Side-chain changes in a nanobody against the enamine deaminase RidA

The target is the enamine deaminase RidA from Pseudomonadota: MTDIKRFDTDLRMSQAVVHAQTVYLAGQCGTAHAPIDVQTREALAKVDHHLAAVGSDKTWLLTVTIWLVSIVDYDAVNTVWDAWMPPGAAPARSCGEVQIGGDGYDIEIICTAALP

The starting nanobody, numbered sequentially along its chain, is: EVQLLESGGGEVQPGGSLRLSCAASGFILSSNRVSWYRQAPGKQREWVSTISEAGKLAYAESVKGRFTISRDNAKNTLYLQMSSLRAEDTAVYYCAKEGVVYTPRTRYIHFYYWGQGTLVTVKP

Backbone model:
């Protein structure tokens, strides 16, 4: 039996949850209304931050779901993603069009990762 | 033909203020998301601020509370009011407009139109 550990928790949510050597991150967004490449870099930087805070990193990513408000942003997001992703470490990734909560957010990135 | 022309840069003391202007032509500024970026010597270009079509404002954390983006629709001009300037604000400032091109092969290509930039120097 393994404990559930919660990080950066408020009344509504935790930014990271760890159970059974698996990390679950809350969805990560950038600055609302910023250009899509800026929002993508900021969201990925938050993924890096939260993984590091629990002792993991992006080479341990298992799944990544990307929500986009508009598919026209797909190429711009992939340009940022491809520069960020280490060779050989690509996770199981899905990307789809979703109406994201909150005005001005064009991308949300949802991750699980292993603990080293 | 989309063109962006920045002006208003110069030398200023720490704590001082400047207002940058970006004259836009070839598109309606209030119908587009338009941004300010900056590039300090030896550094990558970084995002500063954006105003959306609907007039929603966004700022990089490093400039929040000190910089204000605005536009004048009658003049088709974007502004950046800078105050409480610091040495680290020294950079060439660019205004930018995003573009998306749809090709016959169903590919969306995202790119930027850039101005020539205006230099802001905050003296040490």
């Amino acid at each position: 039996m393994t404990d559930i550990k919660r990080f950066d928790t408020d009344l509504r949510m935790s930014q990271a949850v760890v159970h059974a050597q698996t990390v679950y991150l809350a969805g990560q967004c950038g600055t609302a209304h910023a250009p899509i490449d800026v929002q993508t870099r900021e969201a990925l930087a938050k993924v890096d931050h939260h993984l590091a805070a629990v002792g993991s990193d992006k080479t341990w990513l298992l799944t990544v779901t990307i929500w986009l408000v508009s598919i026209v942003d797909y190429d711009a997001v992939n340009t940022v993603w491809d520069a960020w992703m280490p060779p050989g470490a690509a996770p199981a990734r899905s990307c789809g069009e979703v109406q994201i909560g909150g005005d001005g957010y064009d991308i949300e990135i949802i991750c699980t990762a292993a603990l080293p | 033909e989309v063109q962006l022309l920045e002006s208003g840069g110069g030398e200023v003391q720490p704590g001082g203020s400047l207002r940058l202007s970006c004259a836009a032509s070839g598109f309606i500024l209030s119908s587009n998301r338009v941004s300010w970026y900056r590039q300090a010597p030896g550094k990558q270009r970084e995002w500063v601020s954006t105003i959306s079509e609907a007039g929603k404002l966004a700022y990089a954390e490093s400039v929040k509370g000190r910089f204000t983006i605005s536009r004048d629709n009658a003049k088709n001009t974007l502004y950046l009011q800078m105050s409480s300037l610091r040495a680290e604000d020294t950079a060439v400032y660019y205004c930018a407009k995003e573009g998306v091109v749809y090709t016959p092969r169903t590919r969306y290509i995202h790119f930027y139109y850039w101005g020539q930039g205006t230099l802001v120097t905050v003296k040490p």

All structures here are computed, so every effect on binding is a prediction and not a measurement.

1. Changing T to R at position 50, in the nanobody's CDR2, lowers predicted affinity relative to the starting design, which is the first incumbent. T50 only grazes the target loop formed by H33, A34 and P35, and the arginine candidate cannot be placed reliably on the target. A long, charged side chain may be hard to accommodate where a small, neutral one already reaches the loop.

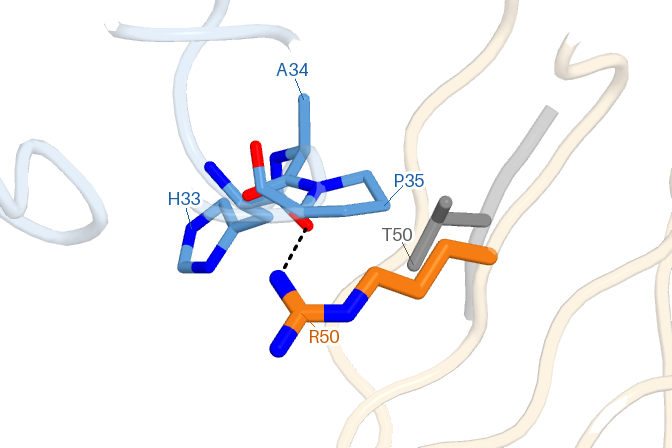
T to R at binder position 50, with the old side chain in gray, the new one in orange, and target H33, A34 and P35 in blue. These views use one predicted model apiece and draw its polar contacts as dashes; a bond that most other predictions lack is treated as absent in the text.

2. With A to F at position 58, also in CDR2, the candidate comes out behind in the prediction. The methyl group of A58 rests against target H33, whereas the phenylalanine version has no dependable binding geometry. An alanine that already touches its partner often has little space beyond it, so crowding by the ring is a reasonable inference.

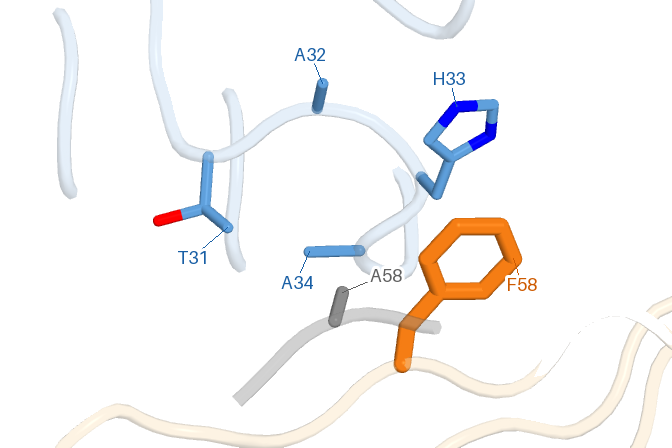
A to F at binder position 58, beside target T31, A32, H33 and A34.

3. In CDR3, E to F at position 98 is predicted to destabilize the complex. E98 lies against target P35, and once it is replaced the nanobody's placement becomes uncertain. Aromatic rings often pack well on proline, so the old contact does not readily explain why phenylalanine does poorly in this background.

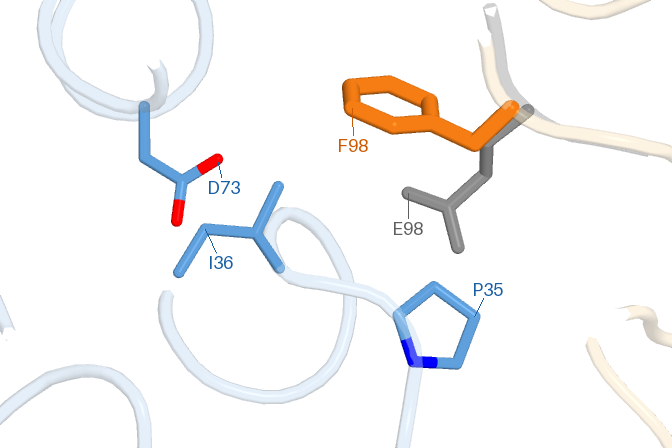
E to F at binder position 98, with target P35, I36 and D73.

4. Predicted affinity falls with A to D at position 54 in CDR2. A54 has no lasting contact with the target, and the candidate yields no trustworthy complex, so there is no specific lost interaction to blame. Target D103 is in the neighborhood, which makes repulsion between carboxylates a possible but unconfirmed cause.

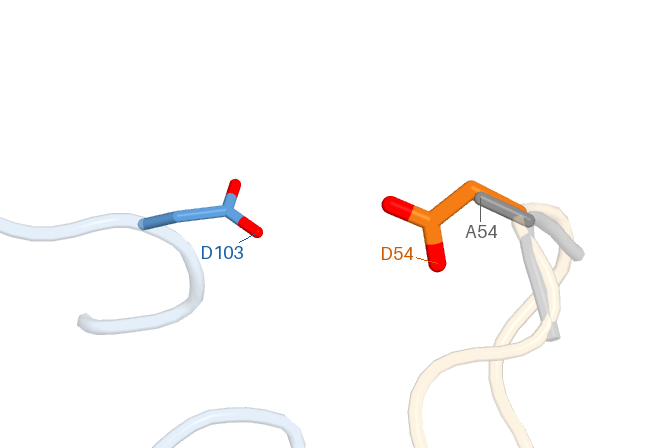
A to D at binder position 54 near target D103, with the candidate overlaid on the incumbent's pose.

5. Changing Y to T at position 59 in CDR2 leaves predicted affinity about the same. Y59 just brushes target T31, and the shorter threonine makes no consistent contact. The ring appears to contribute little at this edge of the interface, but removing it brings no advantage, so the incumbent keeps its tyrosine.

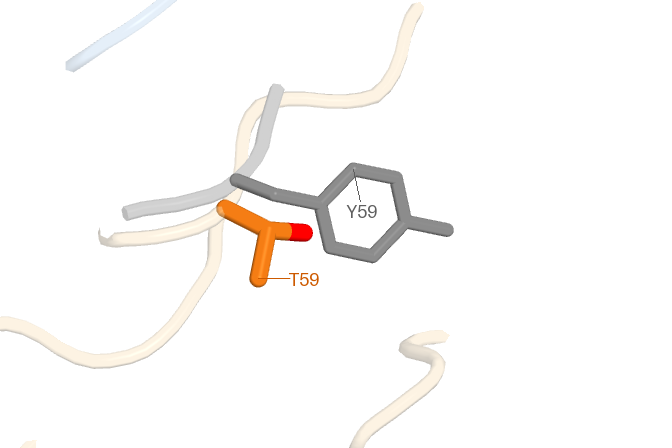
Y to T at binder position 59, with no target residue close enough to draw.

6. This candidate combines P to D at position 104 with H to S at position 110, both in CDR3, and its predicted affinity is lower. P104 has no regular partner on the target, while H110 sits against target I36 and A76. The candidate's binding mode is unresolved. Serine may be too short to replace the histidine ring, but losing proline could also loosen the loop, and the two effects cannot be separated here.

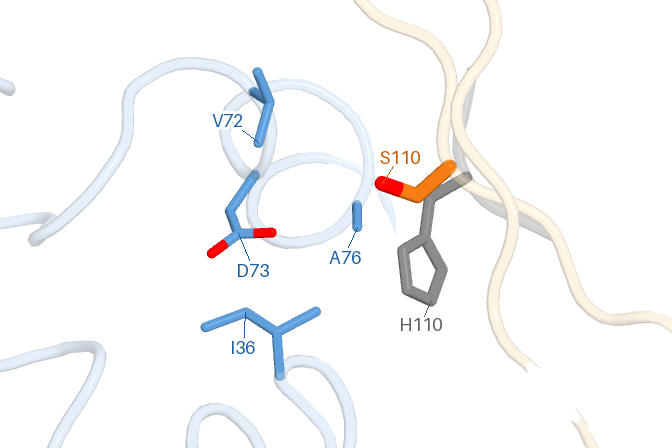
H to S at binder position 110, among target I36, V72, D73 and A76.

7. Together, R to L at position 33 in CDR1 and Y to M at position 108 in CDR3 come out behind in the prediction. Binder R33 hydrogen bonds to the backbone of target A34 and forms a salt bridge with target D106, while binder Y108 leans on target V72. No convincing complex emerges for the candidate. Leucine can make neither polar interaction and methionine lacks tyrosine's flat face, so either change could be responsible.

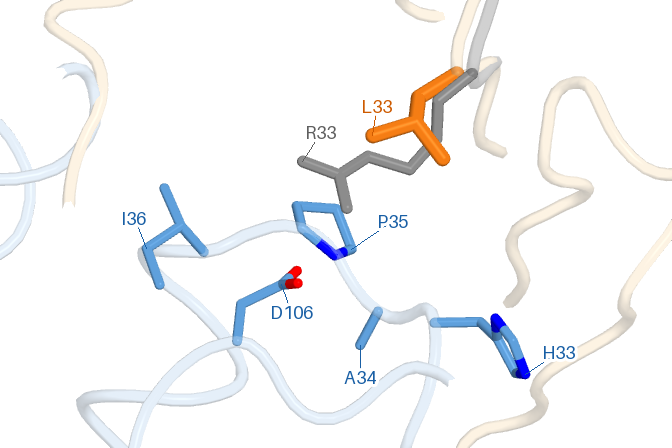
R to L at binder position 33, overlaid on the incumbent's pose, with target H33 through I36 and D106.

8. With T to D at position 50 in CDR2, predicted affinity falls. Threonine's light touch on target H33, A34 and P35 gives way to an uncertain placement. Aspartate is close to threonine in size, so bulk alone would not account for both this result and the arginine one. The simpler inference is that a charge of either sign is unwelcome this close to the loop, where it would lose some of its surrounding water.

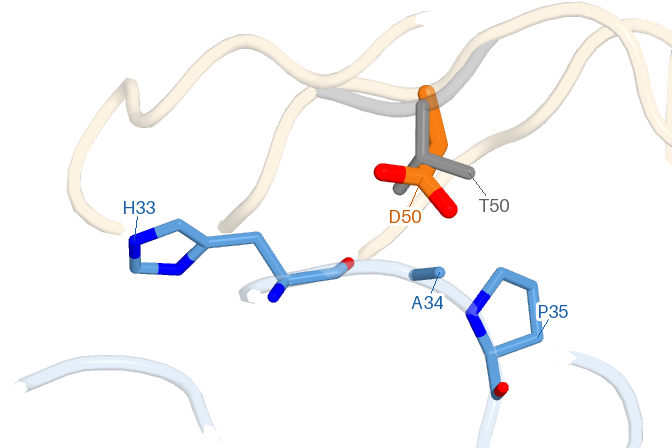
T to D at binder position 50, overlaid on the incumbent's pose beside target H33, A34 and P35.

9. Pairing R to K at position 33 in CDR1 with A to S at position 58 in CDR2 is predicted to destabilize the complex. In the incumbent, R33 links target A34 and D106, and A58 meets target H33. The candidate's own contacts cannot be read with confidence. Lysine keeps the charge but lacks arginine's planar array of hydrogen bond donors, and serine adds a hydroxyl at a packing contact. Either difference might matter.

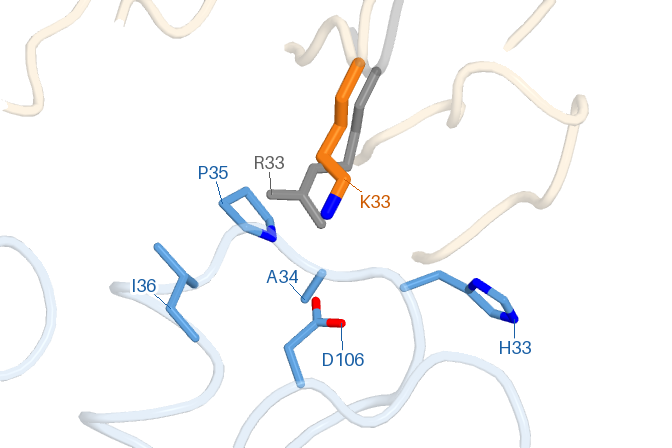
R to K at binder position 33, with target H33 through I36 and D106.

10. Predicted affinity is lower after Y to H at position 112 in CDR3. Y112 both lies against target D37 and hydrogen bonds to it, while the histidine candidate settles into no clear arrangement. Histidine can also donate a hydrogen bond, but it is shorter and offers less surface, so it probably cannot reproduce tyrosine's fit against this helix.

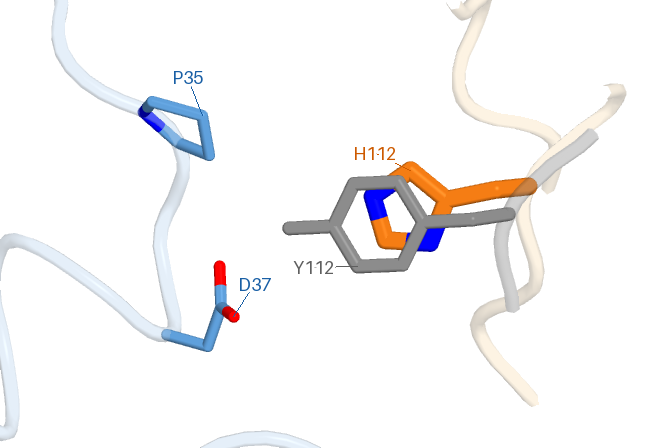
Y to H at binder position 112, next to target P35 and D37.

11. The candidate carrying K to Q at position 56 in CDR2 and H to N at position 110 in CDR3 comes out behind in the prediction. K56 runs alongside target H33, H110 contacts target I36 and A76, and where their replacements sit is unclear. The pair removes a positive charge and a ring from a binder facing an acidic, partly nonpolar surface. Both losses are plausible costs, but neither is isolated.

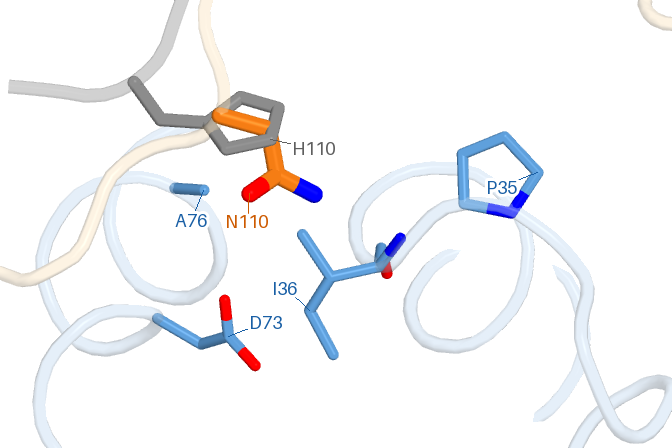
H to N at binder position 110, overlaid on the incumbent's pose, with target P35, I36, D73 and A76.

12. With V to I at position 100 and Y to R at position 102, both in CDR3, predicted affinity rises sharply, and this candidate becomes the incumbent. V100 skims target V72 and Y102 has no steady partner, yet neither new residue holds a contact, so direct interactions do not explain the gain. Isoleucine might support the loop's shape, and arginine might complement the site's negative charge from a distance. Both changes carry forward, and the credit belongs to the pair.

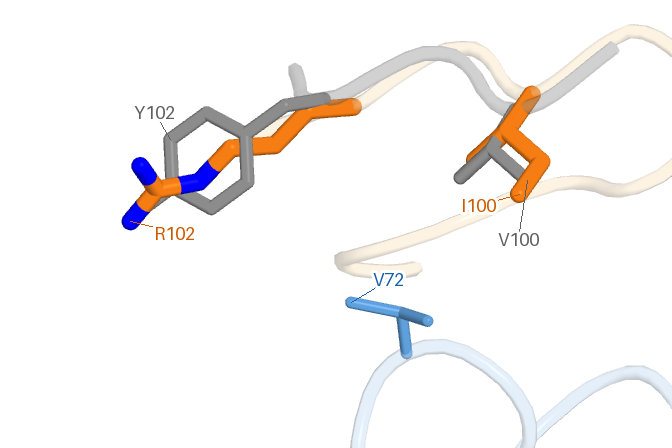
V to I at binder position 100 and Y to R at position 102, with target V72.

13. Made alone on the new incumbent, H to S at position 110 leaves predicted affinity far lower. In this background H110 hydrogen bonds to target D73 and rests on target A76, and with serine the complex is no longer well defined. This result isolates the position. A small hydroxyl side chain probably lacks both the reach and the surface to engage that helix as the ring does.

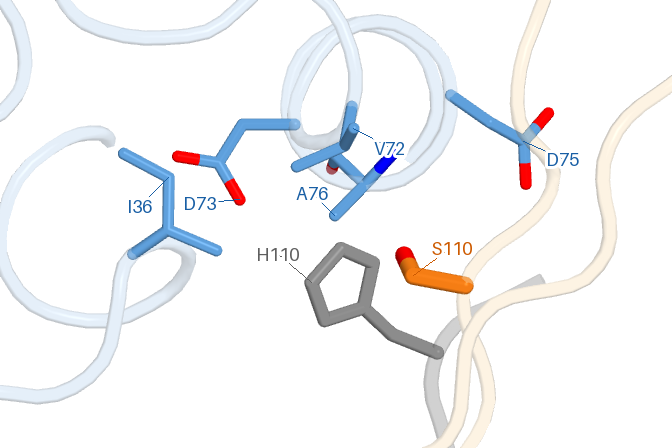
H to S at binder position 110, with target I36, V72, D73, D75 and A76.

14. Changing T to G at position 106 in CDR3 is predicted to stabilize the complex, and G106 joins the incumbent. Neither residue keeps a contact with the target, so the cause is presumably indirect. Glycine allows backbone angles that a branched threonine disfavors, which may help the loop present neighbors such as binder R107 and Y108.

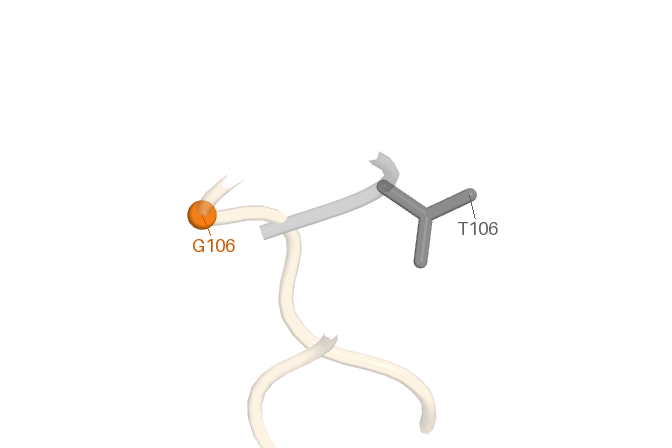
T to G at binder position 106, with the earlier binder overlaid on the candidate's pose and no target residue near enough to draw.

15. Tried on the current incumbent, E to F at position 98 comes out about level in the prediction and is not kept. E98 now only grazes target P35, and F98 finds no steady partner. Elsewhere, binder K56 gains a salt bridge to target D103, while the binder loses the R33 salt bridge to D106, the W47 contact with T31 and the Y112 hydrogen bond to D37. These shifts may offset one another. The same change lowers predicted affinity in candidate 3, so its effect seems to depend on the rest of CDR3.

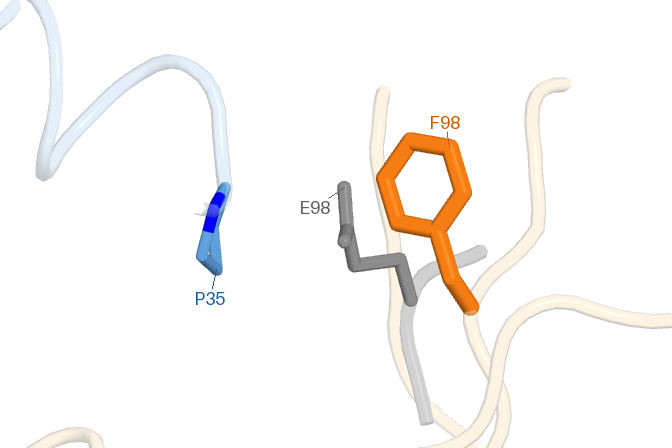
E to F at binder position 98, shown with target P35.

16. Predicted affinity falls steeply when A to T at position 58 in CDR2 is combined with Y to M at position 112 in CDR3. The incumbent has A58 against target H33 and Y112 packed and hydrogen bonded to target D37, but the candidate has no reliable placement. Threonine may crowd the histidine, and methionine offers neither a ring nor a hydroxyl. Both ideas fit the earlier single changes at these positions, though the share of each is unknown.

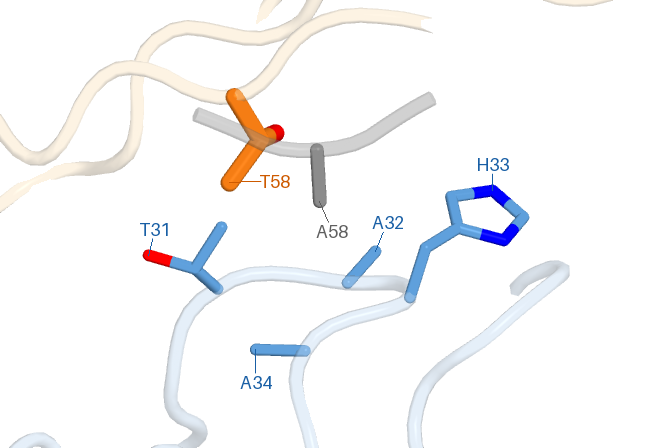
A to T at binder position 58, beside target T31, A32, H33 and A34.

17. With R to G at position 107 in CDR3, the candidate comes out far behind in the prediction. R107 lies against target D75, and glycine keeps no contact there. Removing a long, positive side chain beside an acidic residue is a likely cost. The change also puts a second glycine next to binder G106, which could leave the loop too flexible.

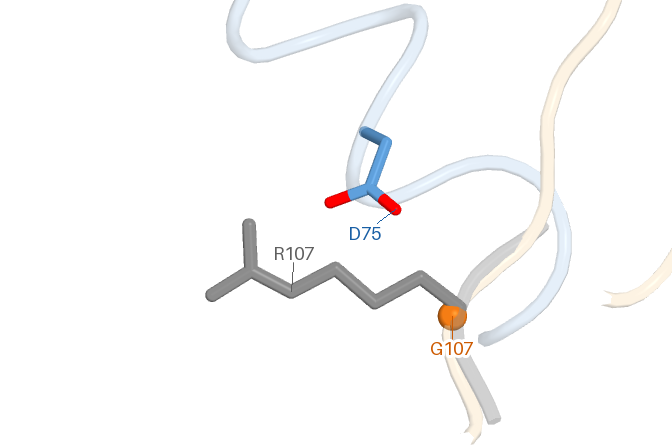
R to G at binder position 107, with target D75.

18. Changing H to Y at position 110 in CDR3 is predicted to destabilize the complex. H110 hydrogen bonds to target D73 and nestles against D73 and A76. Tyrosine keeps the A76 contact but otherwise engages target I36 and D37, hydrogen bonding to the latter. These new interactions apparently do not make up for leaving D73. The penalty is milder than for serine in candidate 13, consistent with a ring preserving some useful packing.

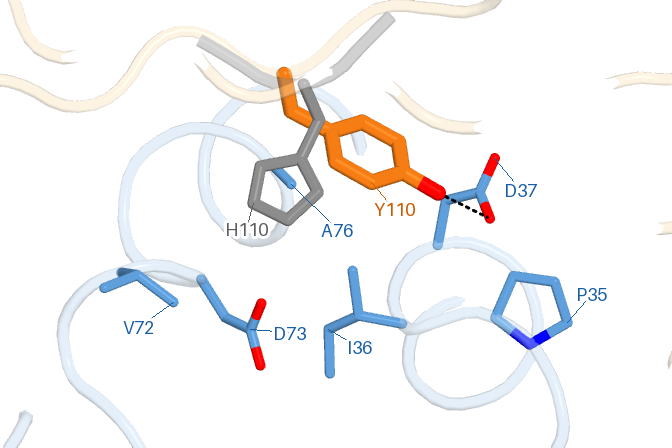
H to Y at binder position 110, among target P35, I36, D37, V72, D73 and A76.

19. Predicted affinity rises with S to T at position 52 in CDR2, and the candidate takes over as the incumbent. S52 has no persistent target contact, whereas threonine, larger by a methyl group, reaches target H33. Binder K56 also picks up a salt bridge with target D103. The methyl probably fills a small gap beside the histidine and may settle CDR2 in a position that suits the charge pair.

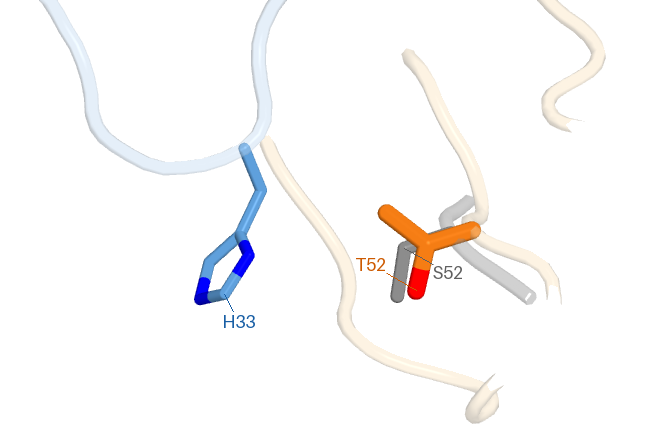
S to T at binder position 52, next to target H33.

The best design overall is candidate 19, which carries S to T at position 52, V to I at position 100, Y to R at position 102 and T to G at position 106. Its predicted affinity is far higher than that of the starting design, and its interface is modeled with confidence.

Its sequence is: EVQLLESGGGEVQPGGSLRLSCAASGFILSSNRVSWYRQAPGKQREWVSTITEAGKLAYAESVKGRFTISRDNAKNTLYLQMSSLRAEDTAVYYCAKEGIVRTPRGRYIHFYYWGQGTLVTVKP

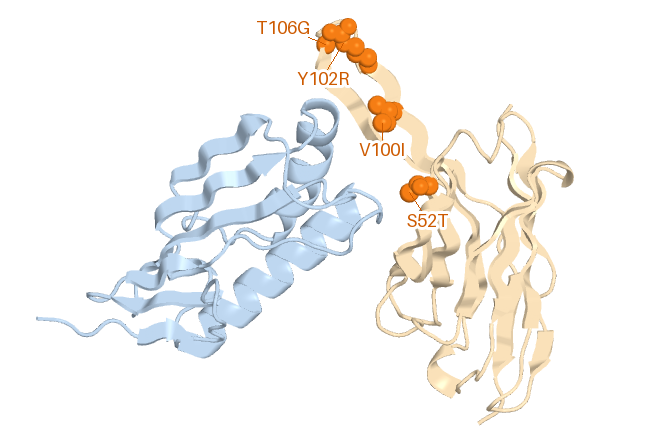
The whole final complex, with the target in pale blue, the binder in pale orange and the side chains that differ from the start as orange spheres.

The predictions favor a binder that fits closely around the target loop from T31 to P35. The framework residue W47 supplies a broad aromatic surface for target T31, A34, P35 and V38, although no candidate tests it. Binder T52, K56 and A58 gather around target H33, with K56 also reaching target D103. The preferred side chains here are a small branched one at position 52, alanine at 58 and a small, neutral one at 50.

Against the target's helices, the predictions favor rings and positive charge in CDR3. In the final model, binder I100 and Y108 cover target V72, R107 forms a salt bridge with target D75, and Y112 packs and hydrogen bonds at target D37. Binder H110 rests on target D73 and A76 and now hydrogen bonds to the backbone of V72. G106 and R102, the latter tested only alongside I100, are worth keeping despite having no steady contacts. Keeping binder R33 is also prudent, though it is only changed in pairs and is not among the final contacts.

What the predictions disfavor is charge at binder position 50, an acid at 54, bulk at 58, loss of the arginine at 107, and the tested replacements for H110 and Y112, even those that keep a ring.